Reading a minibinder interface on RecX, one mutation at a time

The target was the regulatory protein RecX from an Oscillospiraceae bacterium, possibly a single domain of it. The binder was a 73-residue minibinder built from three helices. Every structure and every verdict below is a computer model's opinion of the interface; nothing was measured in a laboratory.

Target sequence: MKITAKSGRKDKMHIYIDGEYLLTVDEVFWFSSGYISGDEINKEELTAFEEAAGSRRAFNSALNSLDYRDHSEKEIRAKLLRKHDADYVDEAVEKLIELDLVNDERYAENYAHELFEHKKFGKMRIKSELRAKGISADIANAAVEELFDEEEPDNIQRIVDIIGKRYYNRMNDEVGRKKVFSALQRMGYSFSDIREAMSEFSDDEYYEDY

Starting binder sequence: MGKIKLYKAKEVIKFARKEAKDNKRLQEKLDKLEEKVDELEKLLKSGFDPEEIEKKLEKIKKAIKKIAAQSRR

Modelled complex:
């Protein structure tokens, strides 16, 4: 069989076997393959080339996604599986981890800080969000503990600020305060911290501890 | 973002060095381009504007590819 290659747009190479289109790869892959356009290739060599090309295409798909933002291993694997065979995805993900282009510890550290700063989530909610991204329990726990050790936040004041900015007009009656309490629990704050923070908004003799 | 552009630039350097083999002039050009990539990597880690750094990395990547093409002549 005869392998031939023709240049395409954006550094792509179109590969043909006996004049019939086979697949497209990037320029670096083709020139690194050791083949020259017009070379003879047997069935075993073609199978190996196709497998290497499949893995390379999955890897390049991942690079494109990572160029927009960081991903957890679970996220990038799921994206790749939509368009690539599982064996190629496994090989590509292994390489991404080896190259430190995917790193769940780094992802967890950065995402936890983002949730803390921009979503104003409490510790419990940040752990839950990390687990939803496929971060292991050990990595998620470590990331959240390190973040809170480093930040040493005043959780009560954070809750007070959230109430003042988002819920100030809902603190006027008991039904509203109960709904705000539930919302703050869903944001990941502890019962005791919420209770203490809410006491700053009530002079009502019915709400000494709530 | 900038980290992916850095990876791609380093991959193209490695490829171009292999294509240049024993060509001392081309290897010296690649040495200078690699120094620029290393400097941009440090600037990126220091929090400099990633968009400007990425533009410079793309220019460097294109220059490296031209050297690799000259090696294949």
């Amino acid at each position: 069989m005869k392998i031939t290659a023709k240049s395409g747009r954006k550094d792509k190479m179109h590969i043909y076997i006996d004049g019939e289109y086979l697949l497209t790869v990037d320029e670096v892959f083709w020139f690194s393959s050791g083949y020259i356009s017009g070379d003879e290739i047997n069935k075993e060599e073609l199978t190996a080339f196709e497998e290497a090309a499949g893995s390379r295409r999955a890897f390049n798909s991942a690079l494109n996604s990572l160029d927009y933002r960081d991903h957890s291993e679970k996220e990038i694997r799921a994206k790749l599986l939509r368009k690539h065979d599982a064996d190629y995805v496994d090989e590509a993900v292994e390489k991404l981890i080896e190259l430190d282009l995917v790193n769940d510890e780094r992802y967890a550290e950065n995402y936890a800080h983002e949730l803390f700063e921009h979503k104003k989530f409490g510790k419990m909610r940040i752990k839950s969000e990390l687990r939803a991204k496929g971060i292991s329990a050990d990595i998620a726990n470590a990331a959240v503990e390190e973040l809170f050790d480093e930040e040493e936040p005043d959780n009560i004041q954070r809750i007070v600020d959230i109430i003042g900015k988002r819920y100030y007009n809902r603190m006027n009656d008991e039904v509203g305060r109960k709904k705000v309490f539930s919302a703050l629990q869903r944001m990941g704050y502890s019962f005791s911290d919420i209770r203490e923070a809410m006491s700053e908004f009530s002079d009502d003799e019915y709400y000494e501890d709530y | 973002m900038g980290k992916i552009k850095l990876y791609k630039a380093k991959e193209v350097i490695k490829f171009a060095r292999k294509e240049a083999k024993d060509n001392k002039r081309l290897q010296e050009k690649l040495d200078k381009l690699e120094e620029k990539v290393d400097e941009l990597e440090k600037l990126l880690k220091s929090g400099f504007d990633p968009e400007e750094i990425e533009k410079k990395l793309e220019k460097i990547k294109k220059a490296i590819k031209k050297i690799a093409a000259q090696s294949r002549r």

In the starting model, the binder laid helix 1 across the target, with helix 3 adding contacts at the edge. Binder I4 and Y7 packed into a greasy patch formed by target L63, L66, F59, L99 and L101, and K8 also leaned on L63. Further along, binder F15 packed on target V28 and F31. Charged pairs framed this core: binder K3 with target D100, K5 with D67, E11 with R56, and, from helix 3, K65 with D11. Binder R72 lay against target F31. Two spots looked less comfortable, since K3 was close to target R106 and E54 close to D67, each pair sharing the same charge. This design was the first baseline.

1. Mutant 1 carried a single mutation, Y7H, and was predicted to weaken binding greatly. In the baseline, Y7 sat in the middle of helix 1's contact face and packed on target F59, L63, L99 and L101. With H7 the model no longer settled on a trustworthy placement, so there were no new contacts to read. A likely reason is that histidine's smaller, more polar ring suited this oily pocket poorly. The baseline stayed as it was.

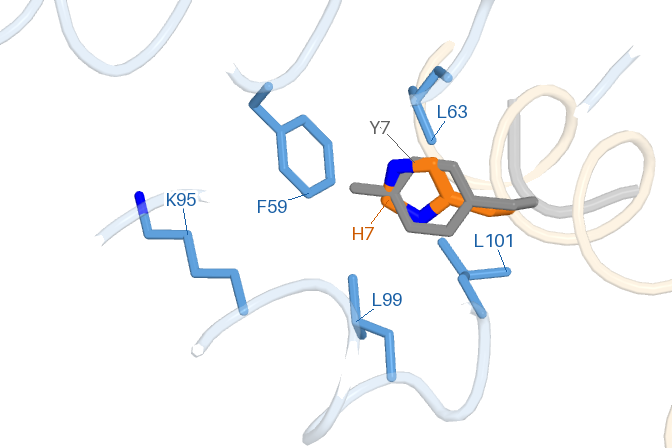
Y7H near target F59, L63, K95, L99 and L101, with the old side chain in gray, the new one in orange and the target's residues in blue. Each close-up shows one of several predicted models, with close polar atoms joined by dashes; the text follows the consensus of the predictions, so the two can differ.

2. The next mutant, I4V, brought a predicted gain and became the baseline. Residue 4 lies near the start of helix 1, and V4 kept all of I4's packing on target L63, L66 and D67. Valine is smaller but just as greasy, which fits a patch lined with leucines. Elsewhere, binder K3 now also packed on target R106, and E54 no longer crowded the like-charged D67. These shifts were modest, and the contacts alone don't settle why the prediction improved.

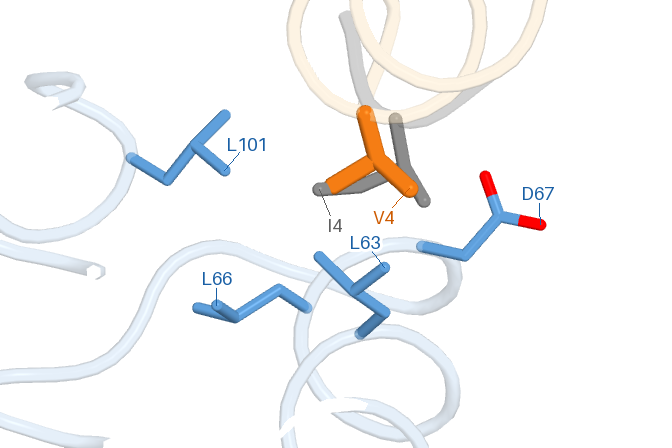
I4V beside target L63, L66, D67 and L101.

3. V4N and F15L were made together, and the pair was predicted to weaken binding by a wide margin. Before the change, V4 packed on target L63, L66 and D67, while F15, further along helix 1, packed on V28 and F31. The model had no dependable placement for the mutant, so neither new side chain could be assessed. Polar asparagine among leucines is a plausible cause, but this mutant could not separate the two mutations. The baseline was kept.

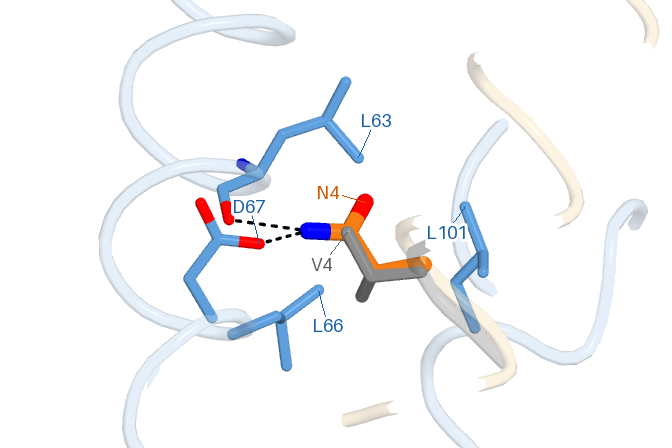
V4N beside target L63, L66, D67 and L101.

4. Y7F and F15L came as a pair, and together they were predicted to strengthen binding, so this mutant became the baseline. F7 kept every contact of Y7, on target F59, L63, L99 and L101, and L15 still packed on V28 and F31. One contact was lost: the salt bridge between binder R72 and target E27. Removing tyrosine's polar hydroxyl may have suited the greasy pocket, though the gain belongs to the pair. F15L had also been present in mutant 3, so leucine at 15 was evidently not ruinous in itself.

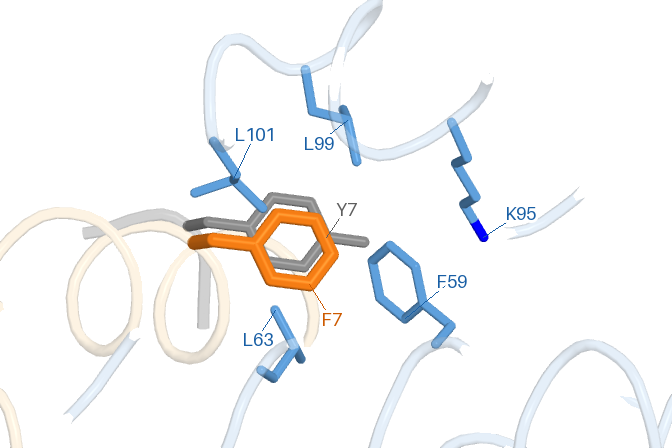
Y7F near target F59, L63, K95, L99 and L101.

5. Three mutations, V12N, K14A and S71A, gave a predicted gain as a set and were carried into the baseline. None touched the target firmly. Residue 12, on helix 1, only grazed target V28 both before and after, while residue 14 on helix 1 and residue 71 on helix 3 had no lasting contact in either version. The interface contacts therefore don't explain the improvement; an effect within the binder itself is possible but was not shown.

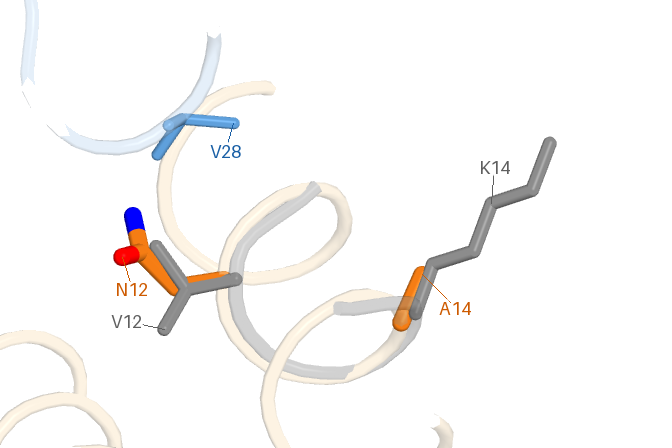
V12N and K14A, with target V28.

6. K3R, alone, left predicted binding essentially unchanged, and the baseline was not replaced. Near the start of helix 1, R3 did everything K3 had done: it formed a salt bridge with target D100, packed on R106 and remained close to that residue's like charge. Swapping one long, positively charged side chain for another probably preserved the chemistry that mattered here.

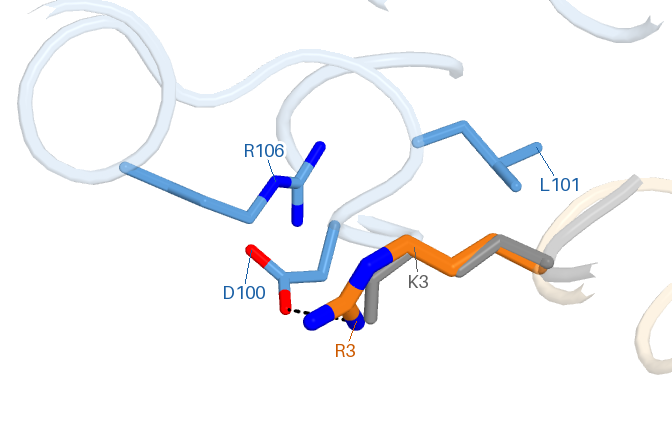
K3R near target D100, L101 and R106.

7. K5T, K8H, E11R and K65E were combined, and a large predicted loss followed. The baseline had salt bridges from binder K5 to target D67, E11 to R56 and K65 to D11; E11 also packed on V28, and K8 lightly brushed L63. The model gave no reliable arrangement for the mutant. The set removed one of those charges and reversed two, so like charges facing each other may well have contributed, but no single mutation can be blamed. The baseline stood.

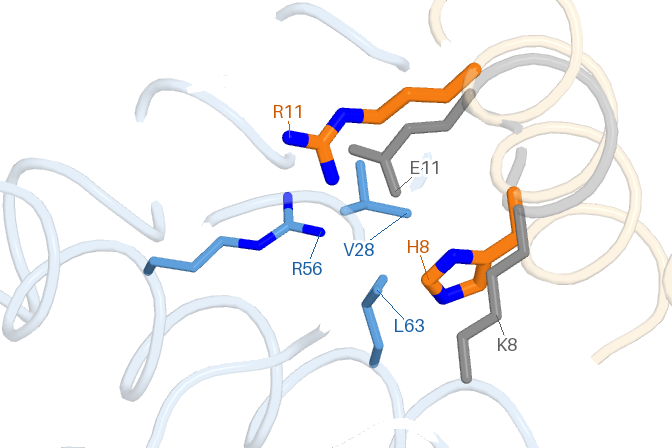
E11R and K8H laid onto the earlier design's pose, with target V28, R56 and L63.

8. With K8A and K65H, binding was again predicted to be much weaker, and the baseline was retained. K8 had made only slight contact with target L63, whereas K65, on helix 3, held a salt bridge with D11. The mutant's placement was too uncertain to show what replaced them. Histidine usually carries less positive charge than lysine, so a weaker attraction to D11 is a reasonable suspicion, though the two mutations were not tested apart.

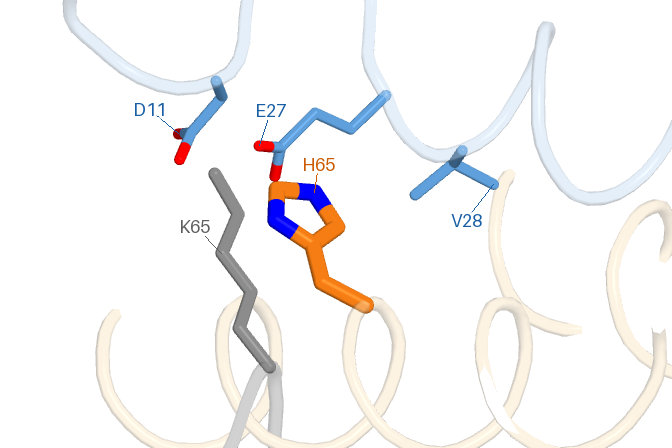
K65H near target D11, E27 and V28.

9. M1V, V4F, K5Q and F7W, all at or near the start of helix 1, were predicted to weaken binding severely, so the baseline did not change. Previously V4 packed on target L63, L66 and D67; F7 packed on F59, L63, L99 and L101; K5 paired with D67; and M1 skimmed D67, Y68 and R69. None of this could be traced in the mutant, which lacked a credible pose. Two bulkier side chains in one patch may have been too much, but four mutations changed at once.

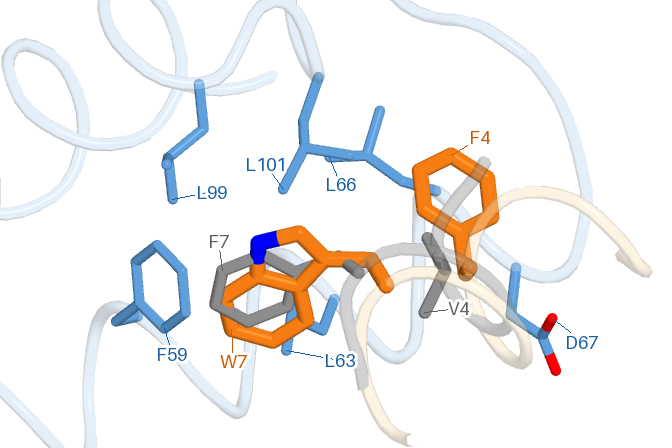
F7W and V4F near target F59, L63, L66, D67, L99 and L101.

10. M1G, K3R, K8V and L44F made up a mutant with a predicted gain, and it became the baseline. In the loop before helix 1, M1 had made only glancing contact, but G1's backbone now hydrogen-bonded with target D67, including a backbone-to-backbone bond. R3 gave up the salt bridge with D100 and packed on L101 and R106 instead. V8 grazed L63 just as K8 had, and residue 44, on helix 2, had no steady contact either way. The new backbone bonds are the clearest candidate for the gain, particularly as K3R alone had made no difference earlier, but the four were not separated.

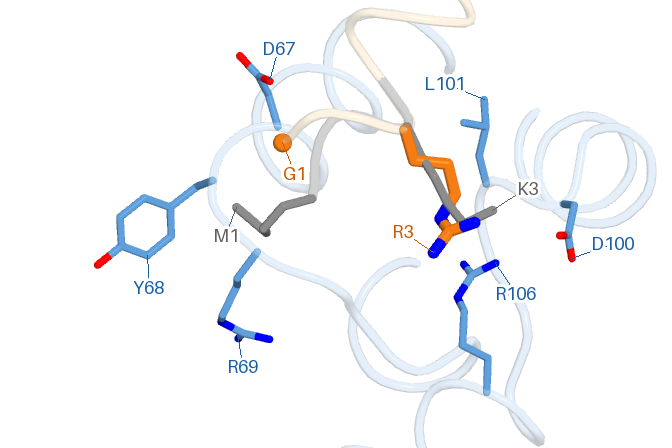
K3R and M1G near target D67, Y68, R69, D100, L101 and R106.

11. F7Y, E11Y, K65R and R72W together were predicted to weaken binding greatly, and the baseline held. This time the pose could be read. Y7 kept all of F7's packing, and W72 still packed on target F31. Y11, however, lost E11's salt bridge with R56 and its packing on V28, keeping only a faint touch on R56. R65 kept the salt bridge with D11 but lost the one with E27. The loss of charge pairing probably mattered, although its share cannot be isolated.

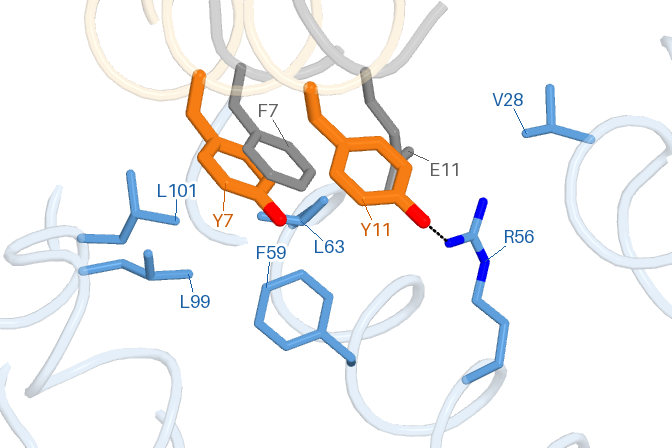
F7Y and E11Y near target V28, R56, F59, L63, L99 and L101.

12. The combination of V4N, F7H, E19Q and R72N led to a large predicted loss, leaving the baseline in place. V4 and F7 had filled the leucine-rich patch, R72 had packed on target F31, and E19 had lightly touched F31. No convincing pose emerged for the mutant. Placing two polar side chains in the greasy patch offers a likely explanation, and it agrees with the failure of Y7H on its own.

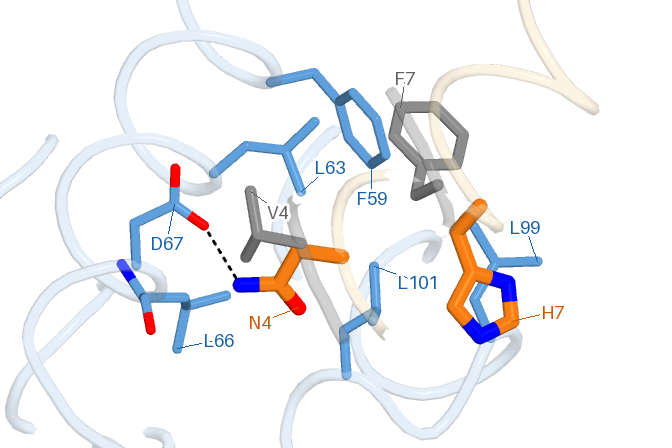
V4N and F7H near target F59, L63, L66, D67, L99 and L101.

13. G1H, R3W, F7L and E11R were predicted, as a group, to weaken binding drastically; the baseline survived. The group altered G1's backbone bonding site at target D67, R3's packing on L101 and R106, F7's place in the pocket and E11's salt bridge with R56. The model could not place the mutant with confidence. An arginine facing target R56 would put like charges together, a probable handicap, but the others may have contributed too.

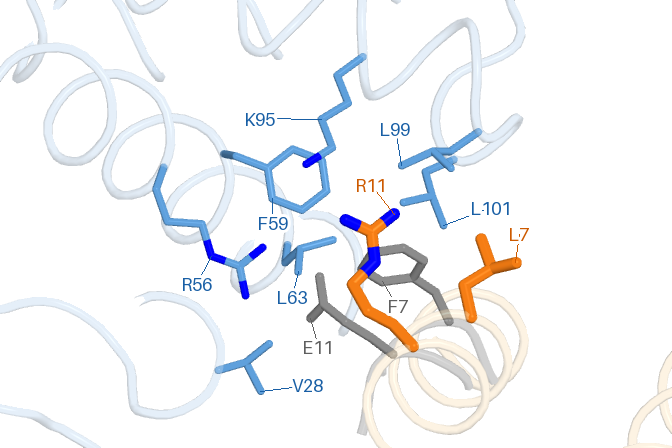
E11R and F7L laid onto the earlier design's pose, with target V28, R56, F59, L63, K95, L99 and L101.

14. V4R, F7M, E11Y and N12F also produced a large predicted loss, and the baseline remained. V4 and F7 had packed in the greasy patch, E11 had paired with target R56 and packed on V28, and N12 had barely met V28. Again, the model offered no pose worth interpreting. A charged arginine among target leucines is a plausible problem, though not a proven cause within this set.

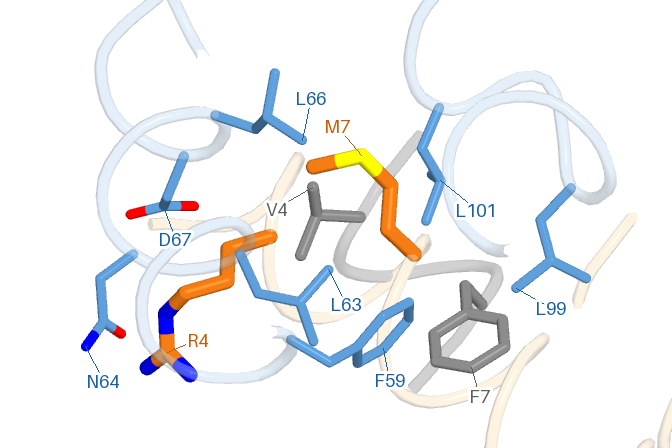
F7M and V4R near target F59, L63, N64, L66, D67, L99 and L101.

15. R3K, K5A, K18N and K61Q were predicted to weaken binding greatly, so the baseline was not replaced. K3 regained a salt bridge with target D100 and still packed on R106, but A5 lost K5's salt bridge with D67 and made no steady contact. N18 lost a slight touch on S32, and residue 61, on helix 3, had no lasting contact before or after. Losing the positive charge opposite D67 is the likeliest contributor, without being isolated.

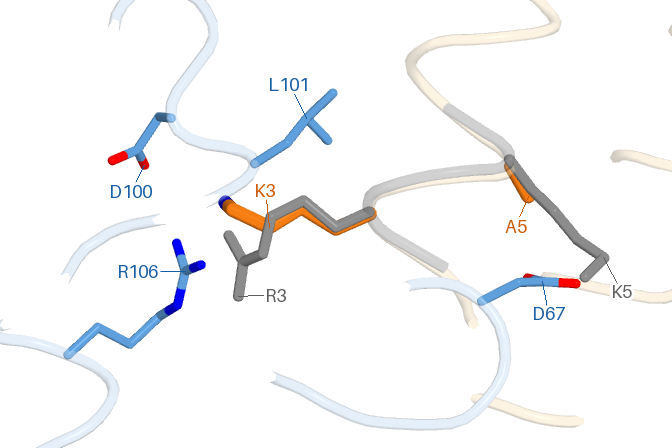
R3K and K5A near target D67, D100, L101 and R106.

The overall best was therefore mutant 10, with a large predicted gain over the starting design.

Final binder sequence: GGRVKLFVAKENIALARKEAKDNKRLQEKLDKLEEKVDELEKLFKSGFDPEEIEKKLEKIKKAIKKIAAQARR

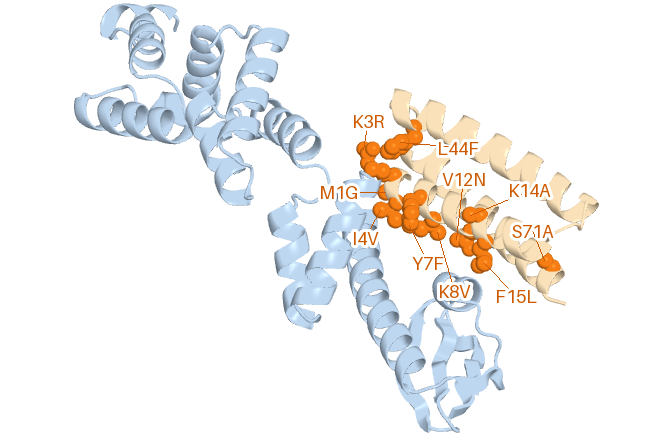
The whole final complex, with the target in pale blue, the binder in pale orange and the side chains that differ from the start as orange spheres.

What did this target want from a binder? The predictions favored a greasy centre on helix 1, framed by matched charges. At position 7, facing target F59, L63, L99 and L101, phenylalanine served best; histidine failed alone, while tyrosine, tryptophan, leucine and methionine appeared in losing sets. Position 4, against L63 and L66, favored a compact greasy side chain: valine improved on isoleucine, and sets with asparagine, arginine or phenylalanine lost. Leucine at 15 kept the packing on V28 and F31.

Around that core, the best design kept lysine at 5 for D67, glutamate at 11 for R56 and lysine at 65 for D11 and E27. Every set that altered one of these lost, but always alongside other mutations, so each one's importance is likely rather than settled. Position 3 accepted lysine or arginine, and glycine at 1 came with backbone bonds to D67. The predictions advise against polar or charged side chains in the greasy patch, and against reversing the charges that face the target's own.